# Minibinder substitutions on a LuxR C-terminal-related transcriptional regulator

The site chosen on this target poses a mixed chemical problem. Aromatic and aliphatic side chains form a greasy surface that rewards burial, but arginines, a lysine and glutamates surround it, and a loop exposes backbone groups that need polar partners. A small helical binder has to satisfy all of these at once.

The target is the LuxR C-terminal-related transcriptional regulator from Escherichia coli; proteins of the LuxR family typically bind DNA through a helix-turn-helix domain. The binder is a 70-residue minibinder.

Target sequence: MTEIYSDNTFFNIDSIIGTDTNESICCDGRKLIIIIISNNMLGCGSNYFCQIIEHINRKNKKSDINIIIFCRRRMVNIISDTVNNRILCLPYHSLIRGMSISMLKGIFLMSFRERNINLRVTPAEQRVIDLYLHGKTYDEISSILGIKPGTASIYKNKVIKRFGVSNELELFYKMYIINKVKD

Starting binder sequence: SPSFTPAEQKAIIRELARKYVSGEQKLNEVFRSLLEKLQGSDELFFEFFPGLVIEVYDLEGDEDANFFNQ

In silico complex, binder last:
């Protein structure tokens, strides 16, 4: 039985599950698990991804499972690499009506790449981030920390690039998720 | 610490997201405005933050939001 987790009551999971009678076991011996993360338009404080990952990891060894996550295109880079699980994160539009479990197993194996990513910030970078979250400009942050003008922005840009996101909003959300799913 | 009804929280998020997406406020200004409304509460800030991100994306237009209506 293929495990599918979804936070969207409008999603028809039958559009993913084909008529394949095989177990959800991939040819690498790992179980395939599918997570669908909808956008809760005004779901303040919602943390569905974090809750479901903790649930899955309580029931499985991380090394025994392959996970496909379907989410909004703009969430792909935010969710990616936030946990140690073997995850392939794809935008919603990659879902195709009538897609079989066999096809999904193949997509994972073809597309997933092992990555050694250290998503950590230095103490100096953390100080810049904390001050920015409290409404300071990067010039004010440089002045407060006693560093050269423009250095706070350089630290911010290095963290954005390291985390694989596009801007401060995405960075802070990705950092929020990482802190929530700890370990 | 201040408290907010769900409607009040929603209204705050929508207004701040609108100001950010329109370019009226930079992100640090949005954060300052939010913290002022929350009387400096970091805990409440992080309760509001996921909704703020989602509202920004909704205002910017996200074709993926219609996927589940098909």
């Amino acid at each position: 039985m293929t495990e599918i987790y979804s936070d969207n009551t409008f999603f028809n999971i039958d559009s993913i599950i084909g008529t394949d009678t095989n177990e959800s076991i991939c040819c690498d011996g790992r179980k395939l698990i599918i997570i669908i993360i909808s956008n809760n338009m005004l779901g303040c404080g919602s943390n569905y991804f974090c809750q479901i990952i903790e649930h899955i990891n309580r029931k499985n060894k991380k090394s025994d499972i392959n996970i496909i996550i379907f989410c909004r295109r703009r969430m792909v880079n935010i969710i990616s690499d936030t946990v140690n699980n073997r995850i392939l994160c794809l935008p919603y539009h990659s879902l195709i009506r009538g897609m079989s479990i066999s096809m999904l197993k193949g997509i994972f194996l073809m597309s997933f790449r092992e990555r050694n990513i250290n998503l950590r910030v230095t103490p100096a970078e953390q100080r810049v981030i904390d001050l920015y979250l409290h409404g300071k400009t990067y010039d004010e942050i440089s002045s407060i920390l006693g560093i050269k003008p423009g250095t706070a922005s350089i630290y911010k840009n290095k963290v954005i690039k390291r985390f694989g996101v596009s801007n401060e909003l995405e960075l802070f959300y990705k950092m929020y998720i990482i802190n929530k799913v700890k370990d | 610490s201040p408290s907010f009804t769900p409607a009040e929280q929603k209204a705050i998020i929508r207004e701040l997201a609108r100001k950010y997406v329109s370019g009226e406020q930079k992100l640090n200004e949005v954060f300052r405005s939010l913290l002022e409304k929350l009387q400096g509460s970091d805990e409440l800030f992080f309760e509001f933050f996921p909704g703020l991100v989602i509202e920004v994306y909704d205002l910017e237009g996200d074709e993926d939001a219609n996927f589940f209506n098909q």

No binding was measured for this page: the structures, contacts and effects described are all computed.

On the target, Y132, L133, L169, F172, Y173 and Y176 supply most of the greasy surface. R72, R73 and R74 form a positive strip, and G135 and K136 lie in the loop. In the starting design, binder helix 2 used L27, N28, F31, R32 and L35 against the first surface and the loop. Helix 3 ran from D42, near target H134, past F49 and V53 to Y57, D58 and E60 beside the arginines. D64, F67 and F68 closed the far end, near target Y92. This design was the first incumbent, and each candidate below was compared with the incumbent of its moment.

1. The first candidate carried two substitutions, D42E and E60K. It was predicted to bind more weakly than the incumbent, which stayed in place. Binder D42, in helix 3, had hydrogen-bonded to target H134, and E42 kept that bond. At the other end of the helix, E60 had formed a salt bridge with target R74, whereas K60 made no steady contact. Placing a positive charge near an arginine is a likely reason for the loss, although the pair was not separated.

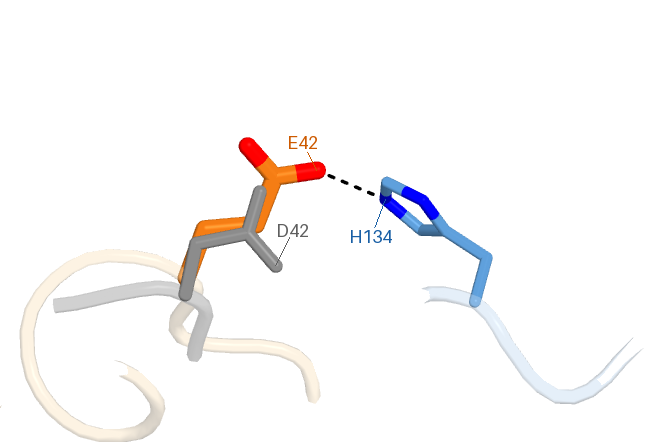
D42E on the binder, with target residue H134; old side chain gray, new one orange, target blue. Each close-up shows one of several predicted models, with close polar atoms joined by dashes; the discussion ignores those that don't recur across predictions.

2. F67Y, in binder helix 4, left predicted binding unchanged, and the incumbent was kept. F67 had packed against target F11, Y92 and L95. Y67 held on to Y92 and L95, exchanged F11 for H93, and added a side-chain hydrogen bond to the backbone of L95. Nearby, binder F68 lost its contact with target I36. The new polar contact may simply have offset the lost greasy ones.

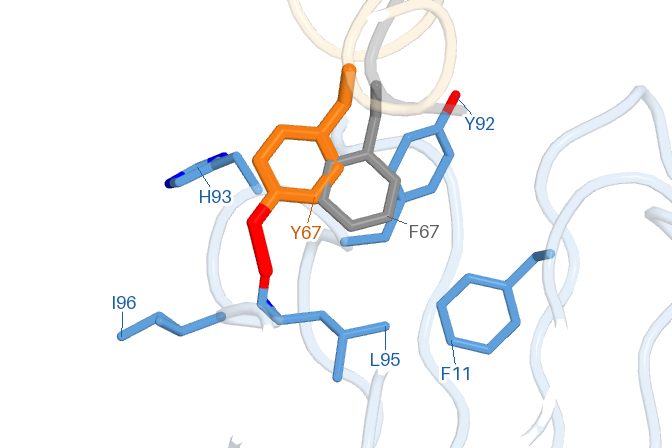
F67Y on the binder, with target residues F11, Y92, H93, L95 and I96.

3. D64F, also in helix 4, was computed to be unfavorable, so the incumbent remained. D64 had rested against target R72 and Y92, and its side chain had hydrogen-bonded to the backbone of R73. F64 made no steady contact with the target, and the whole binder shifted. D42, F45 and P50 each lost a contact as well. The likely cause is that phenylalanine cannot replace an acid's charge and hydrogen bonding beside arginines.

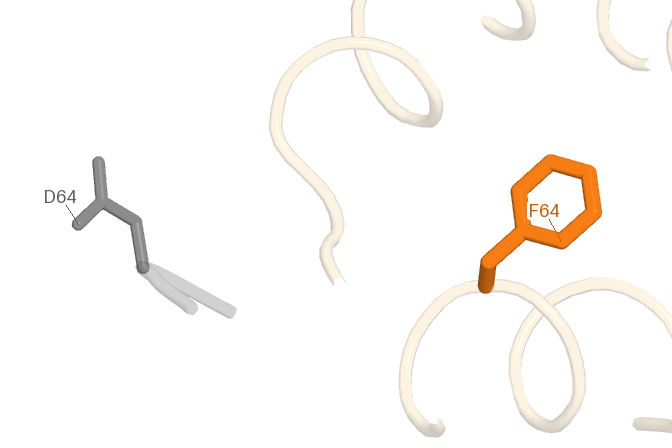
D64F, with the old binder laid onto the new pose; no target residue is close enough to be drawn.

4. With I13V, in helix 1, predicted binding was again unchanged, and the incumbent was retained. I13 had only grazed target C44, and the slightly smaller V13 did not reach it steadily. A position with so little contact probably had little to lose.

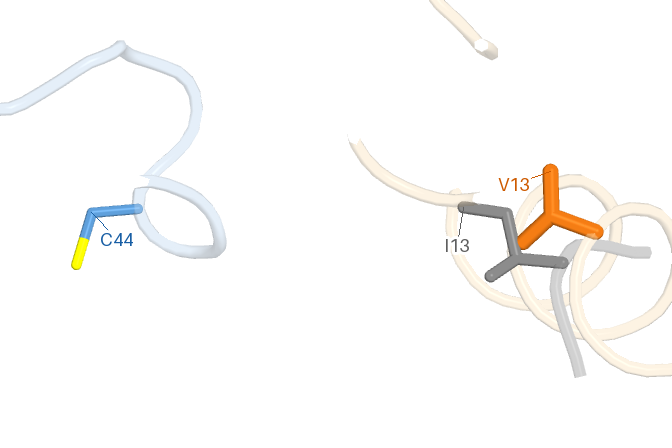
I13V on the binder, with target residue C44.

5. N28H and Y57E were introduced together, and the modelled interface deteriorated; the incumbent was not replaced. In helix 2, the N28 side chain had hydrogen-bonded to the backbone of target G135. H28 lost that bond, though the binder's own backbone still bonded to Y132. In helix 3, Y57 had packed on target R74, M75 and I78. E57 gained a salt bridge with R72 but gave up M75 and I78. Both changes removed something useful, and the result does not show which mattered more.

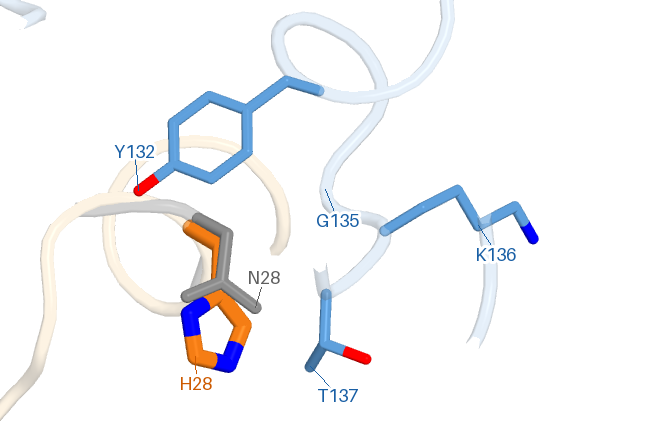
N28H on the binder, with target residues Y132, G135, K136 and T137.

6. D42E returned, this time with F46V, and this candidate was predicted to bind more tightly. It became the new incumbent, carrying E42 and V46. E42 kept the hydrogen bond to target H134. F46 had packed on target Y176, while the smaller V46 barely reached it. The contacts do not explain the gain, since the visible change is a loss of packing. Binder R32 also came close to target K136, a pairing of like charges that would not be expected to help. The credit belongs to the pair.

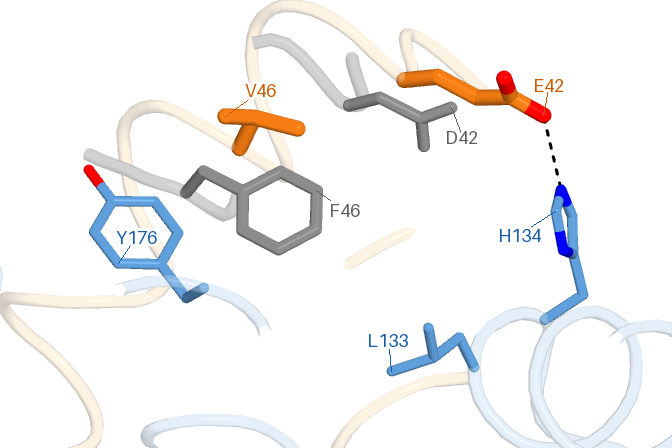
F46V and D42E on the binder, with target residues L133, H134 and Y176.

7. L27M and E63Y, tried as a pair, were computed to be strongly unfavorable, and the incumbent stood. In helix 2, L27 had packed on target Y132, E168 and L169; M27 lost Y132. In helix 4, E63 had formed a salt bridge with target R73 and touched H93, but Y63 made no steady contact. Losing a negative charge beside an arginine is a plausible contributor, with the share of each substitution unresolved.

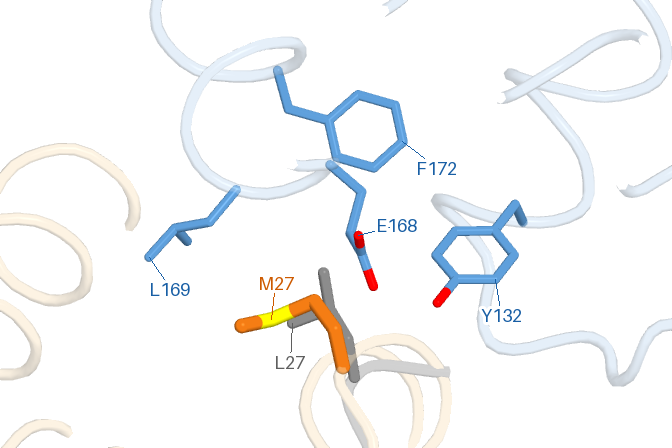
L27M on the binder, with target residues Y132, E168, L169 and F172.

8. F49Q and F67E together reduced predicted binding by a large margin, leaving the incumbent in place. F49, in helix 3, had sat among target L169, F172, Y173 and Y176, and F67 had packed on Y92. With both changed, the model gave no reliable placement of the binder, so no new contacts can be read. Putting a polar and a charged side chain where two aromatic ones had been buried probably cost much of the greasy contact.

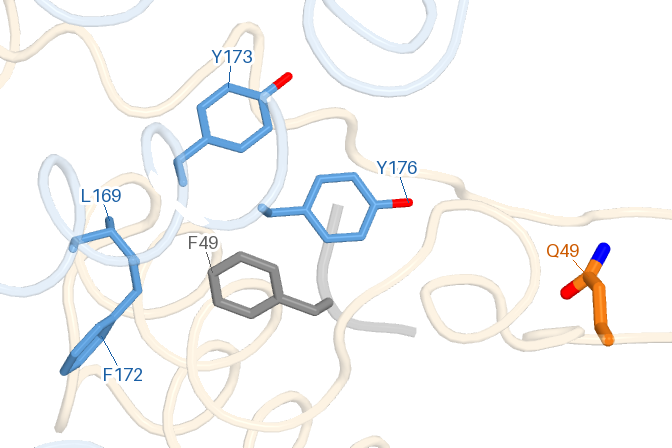
F49Q on the binder, laid onto the earlier design's pose, with target residues L169, F172, Y173 and Y176.

9. I54V, in helix 3, made no real difference to predicted binding, and the incumbent was kept. I54 had packed on target L42 and G43; V54 kept L42 and touched N39 in place of G43. Both side chains are greasy and branched, which fits the even result.

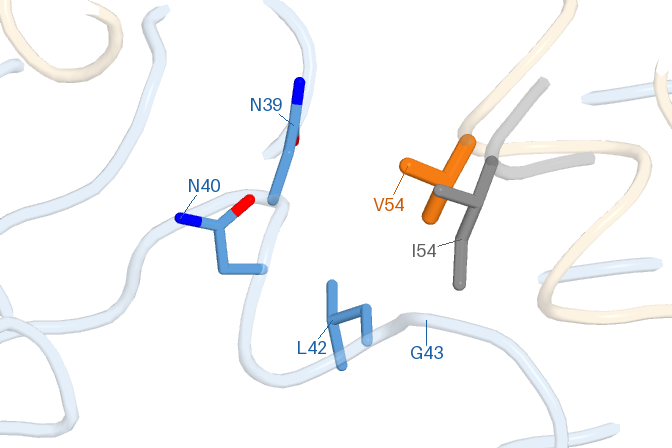
I54V on the binder, with target residues N39, N40, L42 and G43.

10. The next candidate combined L27V with F68Q and was predicted to bind far more weakly, so the incumbent held. V27 kept target Y132 and E168 but lost L169. Near the end of the binder, F68 had packed on target S38 and Y92, while Q68 touched only N39. Binder N28 also lost its hydrogen bonds to Y132 and G135. Less greasy surface at both positions is a reasonable explanation, but the two effects cannot be divided.

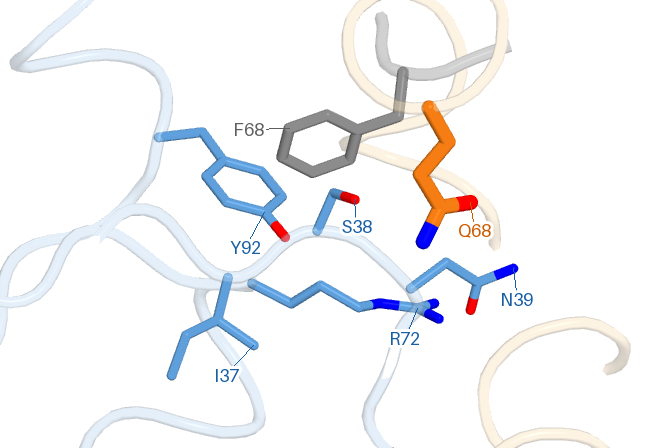
F68Q on the binder, with target residues I37, S38, N39, R72 and Y92.

11. V53I and E60K were joined in one candidate, for which predicted binding was greatly reduced; the incumbent was unchanged. In helix 3, I53 kept V53's contacts with target L169 and Y173. K60 once more lost the salt bridge between E60 and target R74. The binder also shifted, and F49 lost Y173 and Y176. The reversed charge at position 60 is a likely contributor, though the larger side chain at 53 may have helped move the binder.

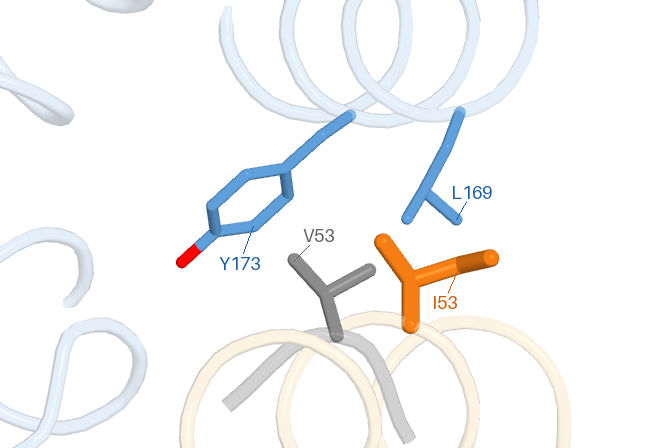
V53I on the binder, with target residues L169 and Y173.

12. P50H, in helix 3, was predicted to bind more weakly, and the incumbent was carried on. H50 kept P50's contact with target Y176 and added L42 and Y173. Elsewhere, however, F45 lost target L133, F49 lost Y176, and E42 lost its hydrogen bond to H134. The added contacts apparently did not repay those losses.

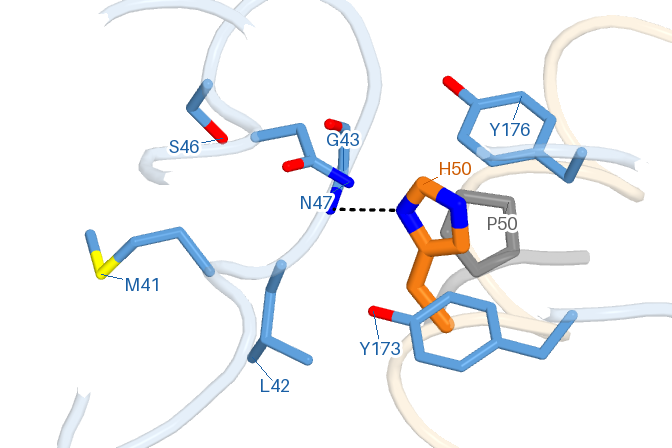
P50H on the binder, with target residues M41, L42, G43, S46, N47, Y173 and Y176.

13. For N28I paired with P50V, the modelled interface again deteriorated, and the incumbent survived. I28 still packed on target Y132, G135 and K136, and its backbone still bonded to Y132, but the side-chain hydrogen bond to the backbone of G135 was gone. V50 kept P50's contact with Y176, while F49 lost its own. Isoleucine cannot form the lost side-chain bond, which may account for part of the drop.

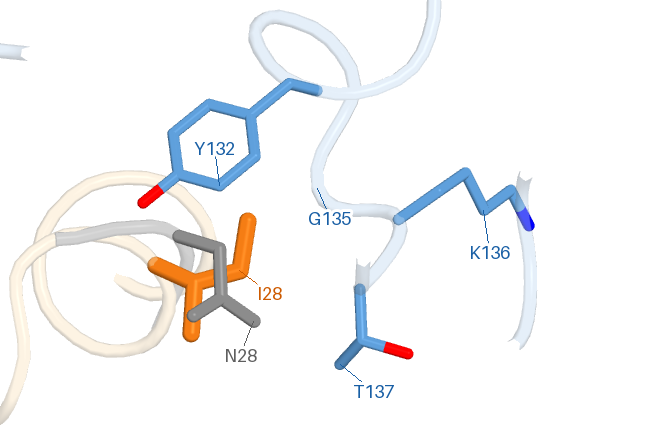
N28I on the binder, with target residues Y132, G135, K136 and T137.

14. F49L was combined with G61S, and the pair was computed to be highly unfavorable; the incumbent stayed. L49 kept target F172 but lost L169, Y173 and Y176. Position 61, in a loop, barely met target R74 before or after. The smaller, non-aromatic side chain at 49 is therefore the likelier source of the loss, although G61S was not tested alone.

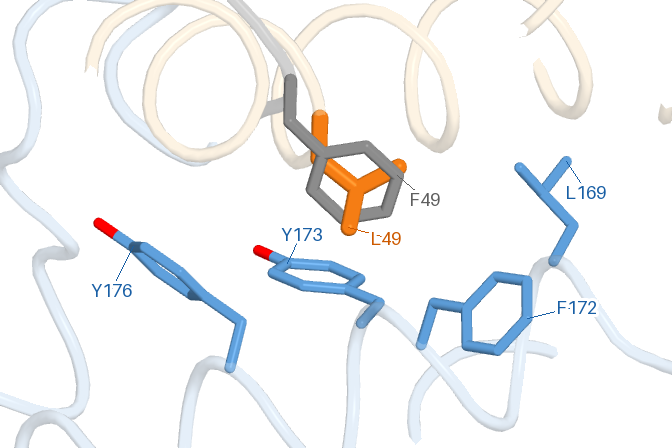
F49L on the binder, with target residues L169, F172, Y173 and Y176.

15. R32S, in helix 2, weakened predicted binding, and the incumbent was not displaced. R32 had formed a salt bridge with target E140 and a side-chain hydrogen bond to the backbone of G135, despite lying near K136. S32 scarcely touched G135 and made neither bond. Losing the charge and reach of arginine plausibly outweighed any relief from the nearby lysine.

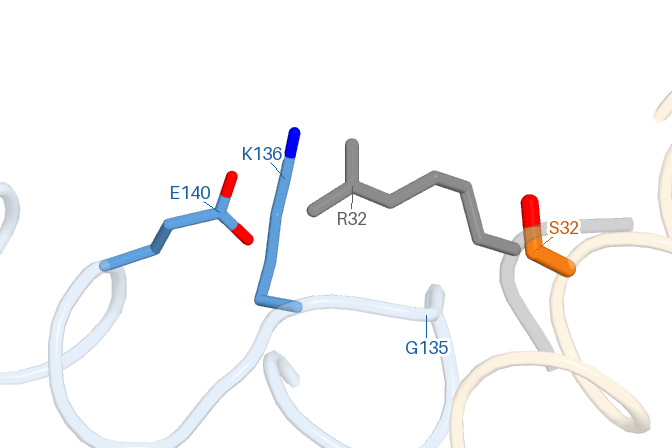
R32S on the binder, with target residues G135, K136 and E140.

16. F31Y, also in helix 2, was computed to be unfavorable, and the incumbent remained. F31 had packed on target Y132, L133 and F172; Y31 kept only L133. The neighboring N28 lost its hydrogen bonds to Y132 and G135. The added hydroxyl probably suited this greasy pocket poorly.

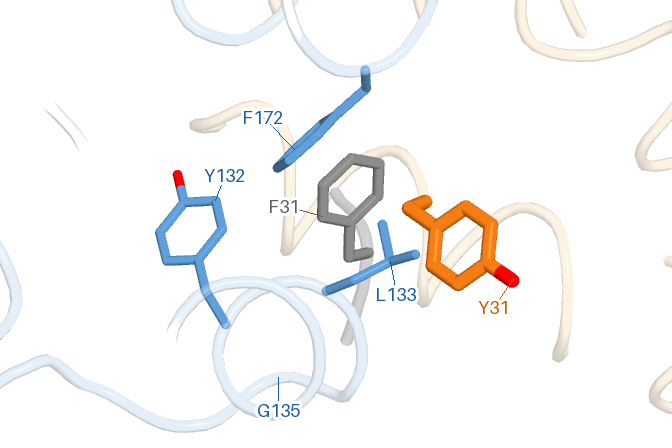
F31Y on the binder, with target residues Y132, L133, G135 and F172.

17. With L35R, near the end of helix 2, predicted binding was improved, and this candidate became the incumbent. L35 had packed on target H134. R35 kept that contact and added a side-chain hydrogen bond to the backbone of L133. E42 lost its hydrogen bond to H134 and I54 lost G43, so the gain was not free of cost. The new polar contact is the likely reason for it.

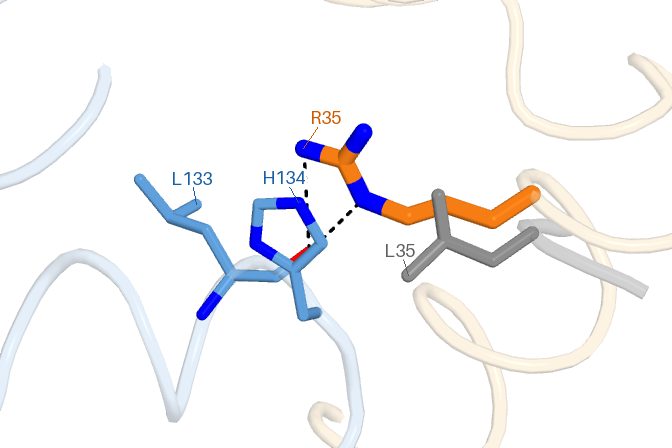
L35R on the binder, with target residues L133 and H134.

The last incumbent is the overall best design. It combines D42E, F46V and L35R, and it was predicted to bind far more tightly than the starting design.

Final binder sequence: SPSFTPAEQKAIIRELARKYVSGEQKLNEVFRSLREKLQGSEELFVEFFPGLVIEVYDLEGDEDANFFNQ

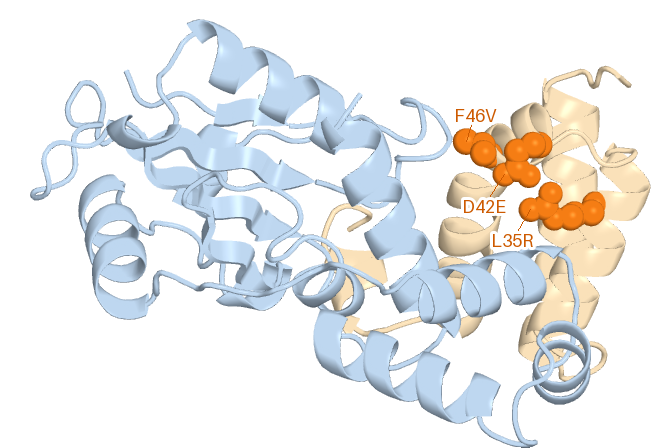
The whole final complex, with the target pale blue, the binder pale orange, and the side chains that differ from the start shown as orange spheres.

**What this target wants from a binder**

The predictions favor a greasy, largely aromatic core. Binder F49 should stay phenylalanine against target F172, Y173 and Y176: leucine and glutamine both appeared in much weaker candidates, each with a second substitution. F31 is also best kept, since tyrosine alone was unfavorable. L27 looks valuable, with the doubt that methionine and valine were tested only in pairs. Not every greasy contact matters equally: valine was tolerated at 46 alongside D42E, and at 13 and 54 on its own.

Around the target loop, polar side chains with the right reach are favored. R32 serves E140 and G135, R35 serves L133, and N28 serves G135, although its replacements were never tested alone.

Beside target R72, R73 and R74, the binder should present acids. D64 has the clearest support; E60 and E63 have support only from paired substitutions, and D58 and D62 from their modelled salt bridges. Lysine at 60 is best avoided. At the far end, F67 can become tyrosine without predicted loss, while glutamate there and glutamine at 68 occurred only in much weaker pairs. P50 is also best left alone, since histidine weakened predicted binding despite touching more of the target.